Side-chain swaps in a minibinder against MraZ

The target is the transcriptional regulator MraZ.

Target sequence: MFITGEVRRTIDDRFRLTLPPDFAEGISDEDGNVIVAKERTGCLSLWRSEEWKKRLDSGVELLRQKIDSGRMEGRWGDVQRLGRLLSTRHQQVTLAKRSRLLIPEGFRQFLGSTAGQEVVVVGAVICVEIWNPDNWLDVLKTEMPDFGDLFKTLTE

Starting binder: SSEAERERRRKMAKFIRIAIKGLYQDKDFILYMYEKNKDTSSPEDKAGYKKLLKDIDDMIADMKRRLAAVQ

The predicted pose of the binder on its target:
Amino acid sequence: MFITGEVRRTIDDRFRLTLPPDFAEGISDEDGNVIVAKERTGCLSLWRSEEWKKRLDSGVELLRQKIDSGRMEGRWGDVQRLGRLLSTRHQQVTLAKRSRLLIPEGFRQFLGSTAGQEVVVVGAVICVEIWNPDNWLDVLKTEMPDFGDLFKTLTE
Amino acid sequence: SSEAERERRRKMAKFIRIAIKGLYQDKDFILYMYEKNKDTSSPEDKAGYKKLLKDIDDMIADMKRRLAAVQ
Repeated sequence: MFITGEVRRTIDDRFRLTLPPDFAEGISDEDGNVIVAKERTGCLSLWRSEEWKKRLDSGVELLRQKIDSGRMEGRWGDVQRLGRLLSTRHQQVTLAKRSRLLIPEGFRQFLGSTAGQEVVVVGAVICVEIWNPDNWLDVLKTEMPDFGDLFKTLTE
Repeated sequence: SSEAERERRRKMAKFIRIAIKGLYQDKDFILYMYEKNKDTSSPEDKAGYKKLLKDIDDMIADMKRRLAAVQ
């Protein structure tokens, strides 16, 4: 499953966002569920639940190995702190009509967009990203100069 | 050329075409943001837009050269 493309979409007055149909199909399960995650400031990511679980399980397994080896002795408070942060950084949402995402209340400020504003919806291969336009512009400004070298490194 | 080499070139060409499409979409977005913000943009902001557009045009040209080389 490879999701590619970039389009502008408008958040309506009830904080709903209509995804391109092929993006929605790529990240939703048979019941229309997606995982919304806080990616970084100005960016939300949308994941197929199975893909998100793989990422989460890998991280939990690494922590379990460190705890079992005794390397995390005395650090259970830190593990609990991390667990609380991870639990509040993603949420399952059901797409209405197979393509309409209601952006959850707790994720709106992180995205930094208001109703009536445009966002940039990006196919990021294994997920979909929703970007505040100003933050997307900053990404392009900082990352585009290295694009050619990055392309060579990843394809050679 | 072997079957494996032909398949590698075909996959690379497809990937390059996806990259070119993405770069054009990035260009369209930047032009949109420039027009939206031009009346409130400083000379430094406008120069930043021009540099970014030039960088993207250079990358598109480079990717087109790579596409021609693998076809």

Every structure and change in binding described here is a computed prediction, not a measurement.

1. What happens with binder swaps I16E and Q25V, where I16 touches target F151, and Q25 meets target G5 and E6, hydrogen-bonding to the latter's backbone? Prediction: binding is weaker, so the starting design remains the incumbent, the best so far. E16 still touches F151, while V25 loses G5 and the hydrogen bond. Charge against an aromatic ring may be costly, but either swap could be responsible.

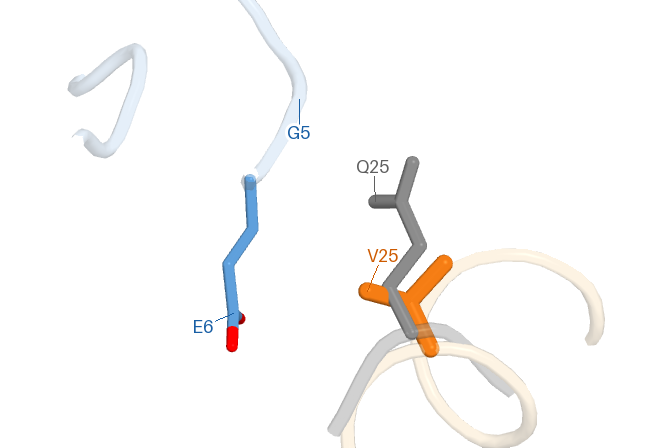
Q25V beside target G5 and E6, with the old side chain gray, the new one orange and target residues blue. These views use one predicted model apiece and draw its polar contacts as dashes; the text counts only contacts that most of the models share.

2. How does D26P fare, given that binder D26 rests against target L140, near the like-charged E6? Prediction: affinity falls. Proline keeps the L140 contact, but binder L23 loses target M144. Strain from a proline in the first helix probably outweighs any relief from repulsion.

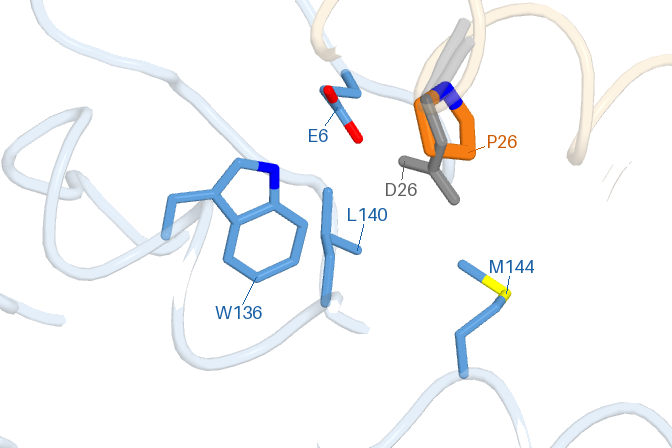
D26P with target E6, W136, L140 and M144.

3. In the binder's second helix, M59 touches target M144 and F147, and R66 touches target F151 and the like-charged K152. What do M59E and R66E do? Prediction: binding is essentially unchanged, and the incumbent stays. E59 keeps only F147, and E66 has no lasting contact. Reduced repulsion may offset the lost packing.

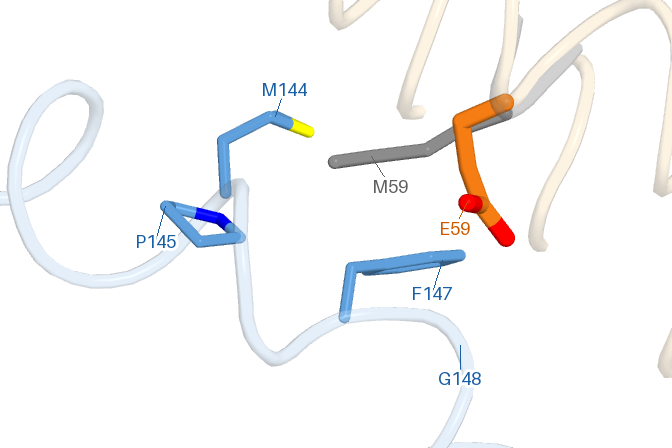
M59E with target M144, P145, F147 and G148.

4. Does I18V matter, where the binder's isoleucine leans on target T4? Prediction: the variant is level with the incumbent and is not kept. Valine still reaches T4, so the extra carbon seems dispensable.

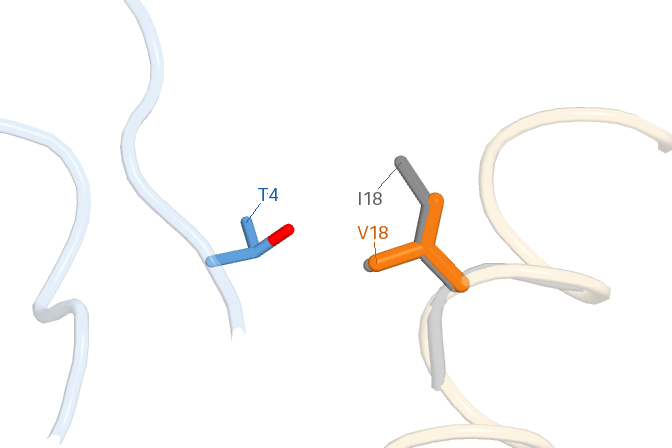
I18V beside target T4.

5. What about E44K, a charge reversal at a second-helix position with no stable target contact? Prediction: affinity holds steady, and the swap is set aside. Lysine finds no partner either, which likely explains the indifference.

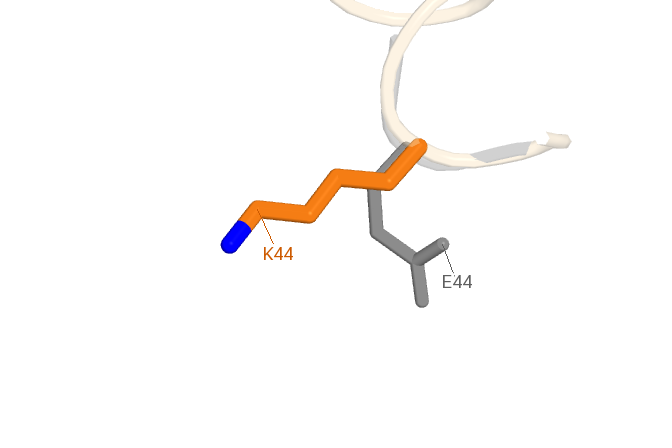
E44K, with no target residue close enough to draw.

6. What does D26N do to the binder aspartate beside target L140 and the acidic E6? Prediction: binding is improved, making this the incumbent. Asparagine keeps the L140 contact and hydrogen-bonds to E6. A neutral amide of nearly the same size apparently turns a repulsion into an attraction without disturbing the helix.

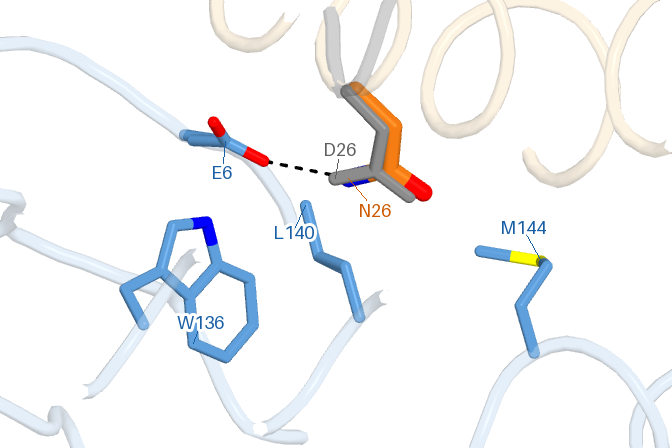
D26N with target E6, W136, L140 and M144.

7. Binder N26 now bonds to target E6, and both it and binder I30 touch target L140. What follows from N26I with I30L? Prediction: a loss of affinity. I26 retains L140 but cannot make the hydrogen bond, and L30 only grazes target L137 and L140. Binder L23 and M59 also lose target F147. The missing bond is a plausible cause, though the swaps are not separated.

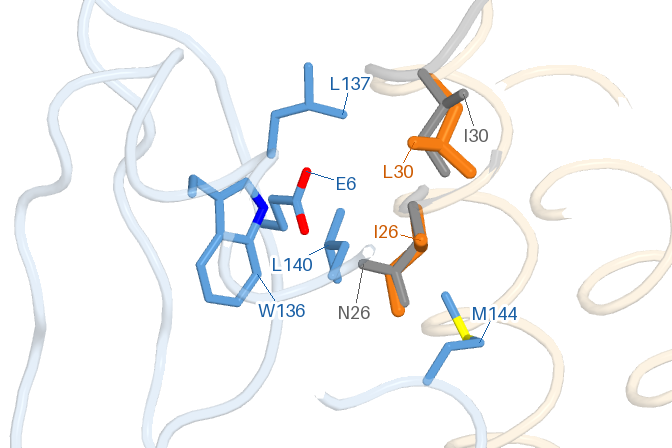
N26I and I30L with target E6, W136, L137, L140 and M144.

8. Binder Y32 lies against target R8 and E118, hydrogen-bonding to the latter. How does Y32K compare? Prediction: binding is reduced. Lysine loses E118 and puts its positive charge beside R8. Tyrosine probably suits this mixed-charge patch because it can pack against one partner and bond to the other while staying neutral.

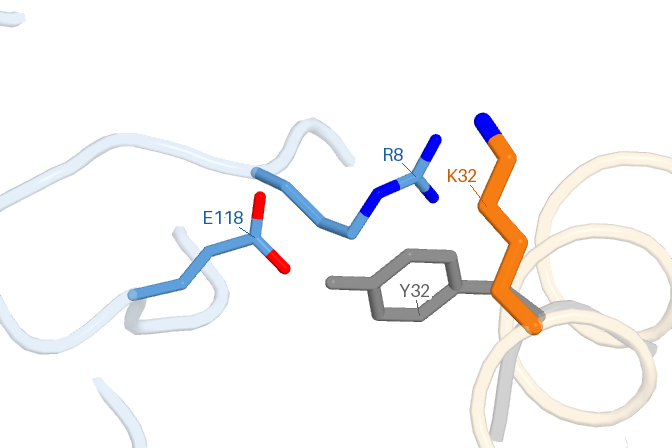
Y32K with target R8 and E118.

9. What if N26Y replaces the binder amide at target E6 and L140, while Y49V replaces the ring touching target L137? Prediction: the variant is inferior by the score. Y26 reaches target W136, L140 and M144 but gives up the E6 bond, and V49 leaves L137, merely brushing target K141. The added packing seemingly cannot cover one or both losses.

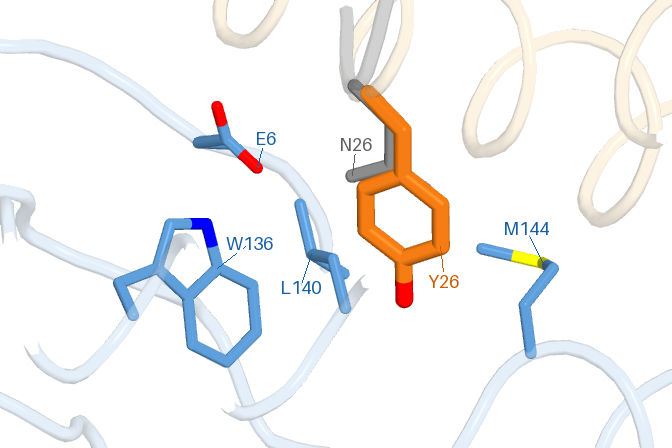
N26Y with target E6, W136, L140 and M144.

10. What comes of M59N, where the binder's methionine sits against target M144 and F147? Prediction: affinity rises, and the new incumbent carries D26N and M59N. N59 keeps F147 and hydrogen-bonds to the backbone of M144, which binder N26 and D55 now touch too. The short amide may anchor the second helix and let its neighbours settle closer.

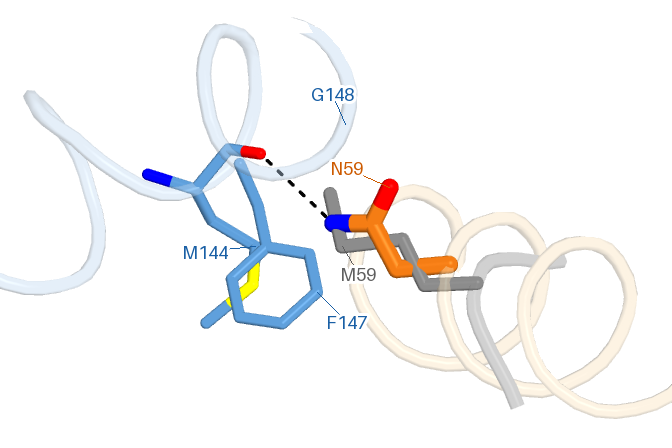
M59N with target M144, F147 and G148.

11. Binder I16 touches target F151, and binder L52 nestles among target L140, K141 and M144. How do I16Q and L52W perform? Prediction: binding weakens. Q16 stays on F151, but W52 holds only K141. Tryptophan may be too bulky for the leucine's niche, although the more polar position 16 could contribute.

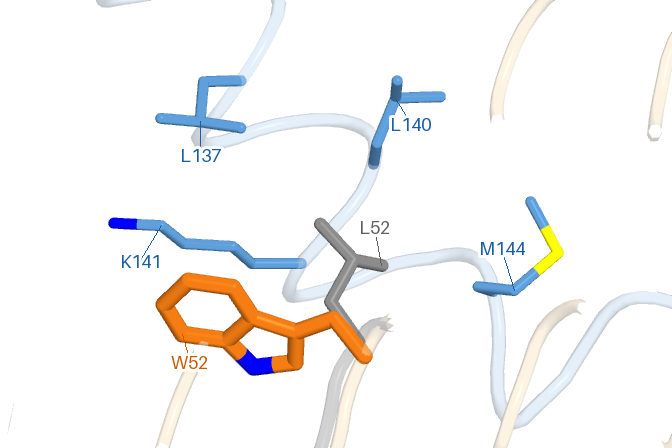
L52W with target L137, L140, K141 and M144.

12. Does Y34R make a difference, given that this binder tyrosine has no persistent target contact? Prediction: binding is about the same, so the incumbent stands. Arginine also stays clear of the target. A salt bridge appears between binder K36 and target E118, without evident benefit.

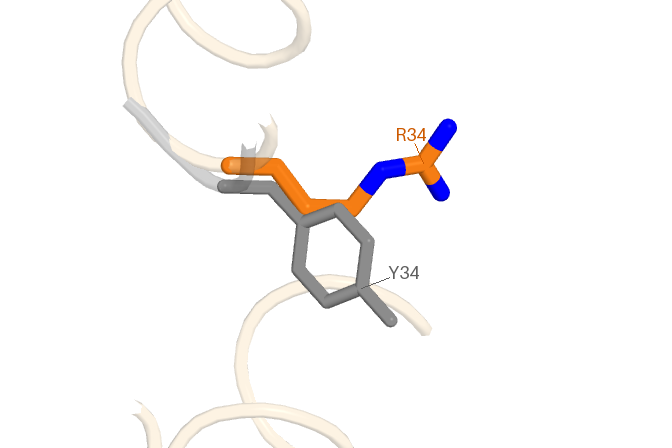
Y34R, with no target residue near enough to show.

13. Binder F15 touches target F2, F151 and T155, while binder I30 touches target L140. What results from F15L with I30A? Prediction: a gain in affinity, and both swaps join the incumbent. L15 only skims the same partners, and A30 has no steady contact. Target F151 gains binder M12 and loses binder R66. These contacts do not readily explain the gain, and neither swap can be credited alone.

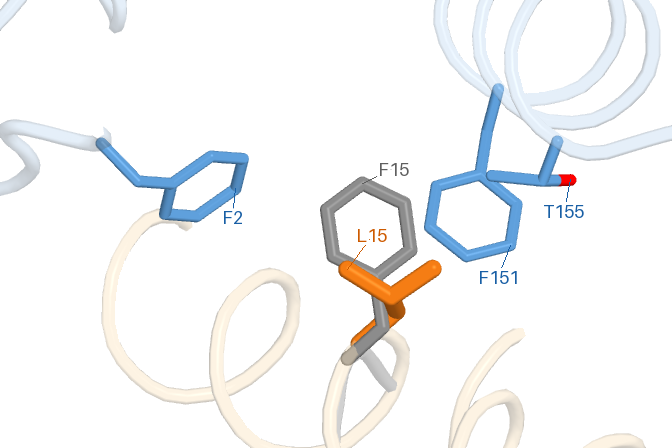
F15L with target F2, F151 and T155.

14. How does M63W do where the binder's methionine meets target F147 and F151? Prediction: the variant is inferior by the score. Tryptophan keeps both and adds target G148, so more contact is not enough. Flexible methionine may fit these rings more comfortably than a rigid indole does.

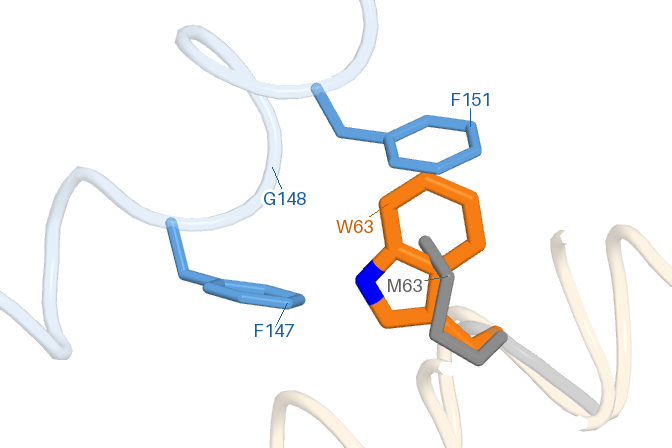
M63W with target F147, G148 and F151.

15. With binder I18 now touching target F2 and T4, what is the effect of I18K? Prediction: no appreciable change in binding, and isoleucine stays. Lysine loses T4 but keeps F2, perhaps using its hydrocarbon stem while its charge stays in water.

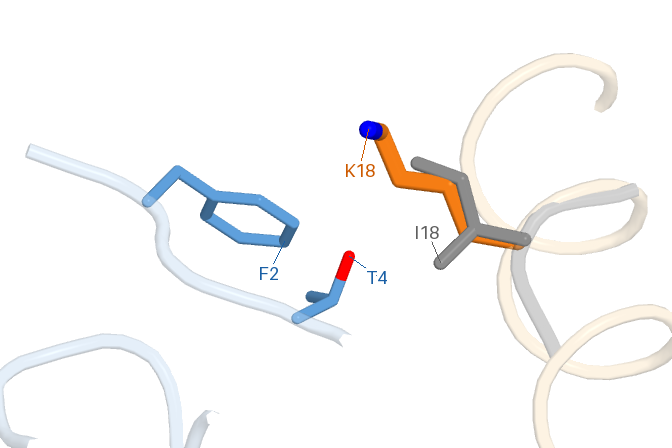
I18K with target F2 and T4.

16. Binder Q25 touches target G5 and bonds to the backbone of target E6. What does Q25L change? Prediction: affinity is about even, and the swap is not carried forward. Leucine lies against both residues without the hydrogen bond. That bond therefore seems replaceable, suggesting that the first variant suffered from I16E or from valine's poorer fit.

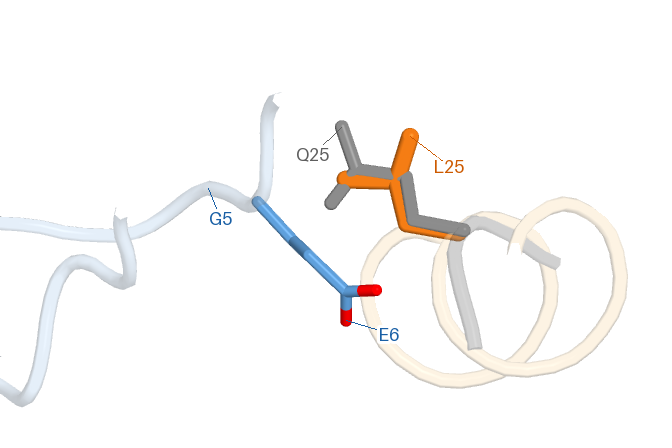
Q25L with target G5 and E6.

17. What about L23Y and G48Y, where binder L23 contacts target M144 and F147, and binder G48 scarcely reaches target K141? Prediction: binding is reduced. Y23 keeps both partners and Y48 rests on K141, but binder N59 and M63 lose F147, and binder M12 loses target F151. Added bulk at either site may prop the surfaces apart.

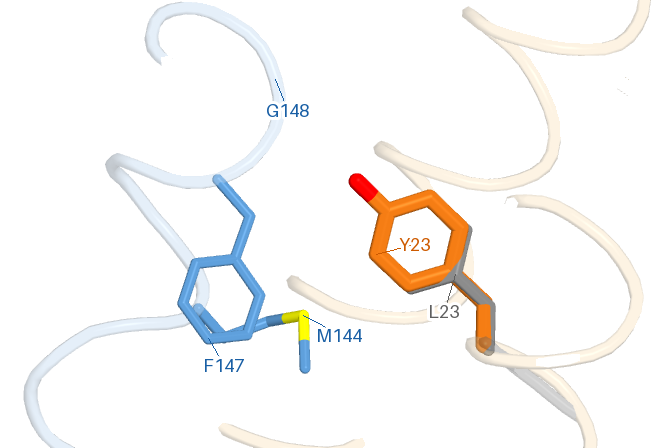
L23Y with target M144, F147 and G148.

18. Does D39G matter, at a binder loop position without regular target contact? Prediction: binding is effectively unchanged, and the incumbent remains. Glycine makes no contact either, and the loop appears to tolerate its flexibility.

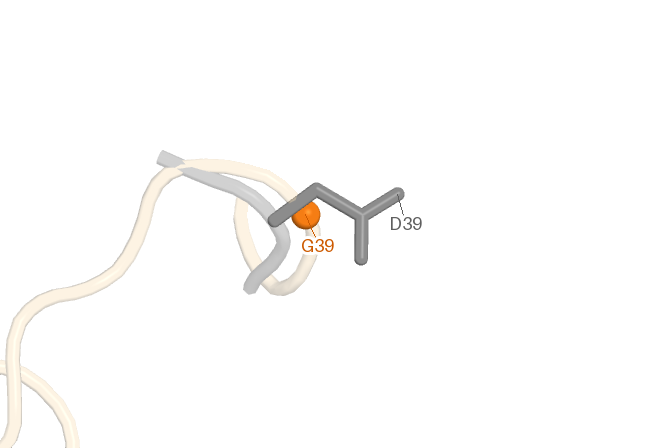
D39G, with no target residue within drawing range.

19. What does L52K do to the binder leucine among target L140, K141 and M144? Prediction: affinity falls sharply. Lysine touches target L137 and K141 but abandons L140 and M144, and binder I18 loses target F2. As with tryptophan, the leucine's hydrophobic contacts vanish, and a charge in this greasy patch probably adds to the cost.

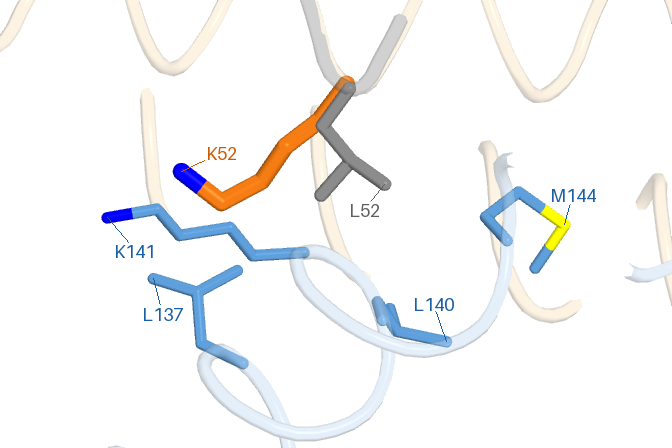
L52K with target L137, L140, K141 and M144.

The best design overall carries D26N, M59N, F15L and I30A, and its predicted binding is far stronger than the starting design's.

Final binder: SSEAERERRRKMAKLIRIAIKGLYQNKDFALYMYEKNKDTSSPEDKAGYKKLLKDIDDNIADMKRRLAAVQ

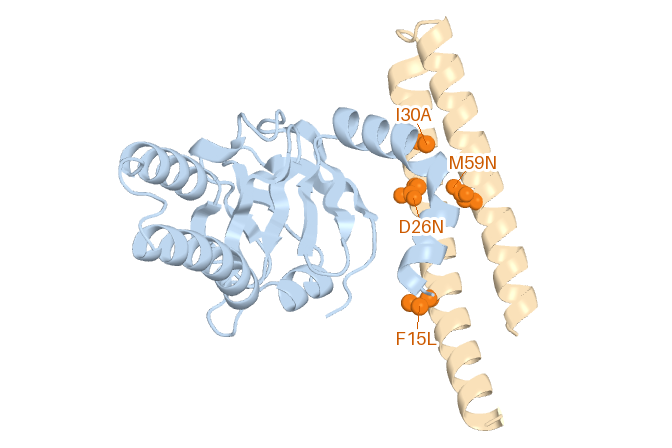
The final complex, with the target pale blue, the binder pale orange and side chains that differ from the start as orange spheres.

Against MraZ, the predictions favor a hydrophobic face with well-placed neutral hydrogen-bonding groups. Binder L52, L23 and I56 cover the target's helical patch around L140, M144 and F147, while binder M12, I16, A19 and M63 gather around target F151. Binder F29, never swapped, spans target R8, V120, P133, W136, L137 and L140, with binder M33 and Y49 touching the same patch. For polar contacts, the predictions prefer asparagine at binder position 26 for target E6, asparagine at 59 for the backbone of target M144, and tyrosine at 32 for target E118. Smaller side chains at binder positions 15 and 30 are favored as a pair, and 18, 25, 34, 39 and 44 tolerate the single swaps tried.

Above all, the predictions argue for keeping leucine at binder position 52 and avoiding lysine there. They also disfavor aspartate or proline at 26, lysine at 32 and tryptophan at 63. With less certainty, because the swaps came in pairs, they discourage large aromatics at 23, 48 and 52, polar residues at 16, and hydrophobic replacements for the amide at 26.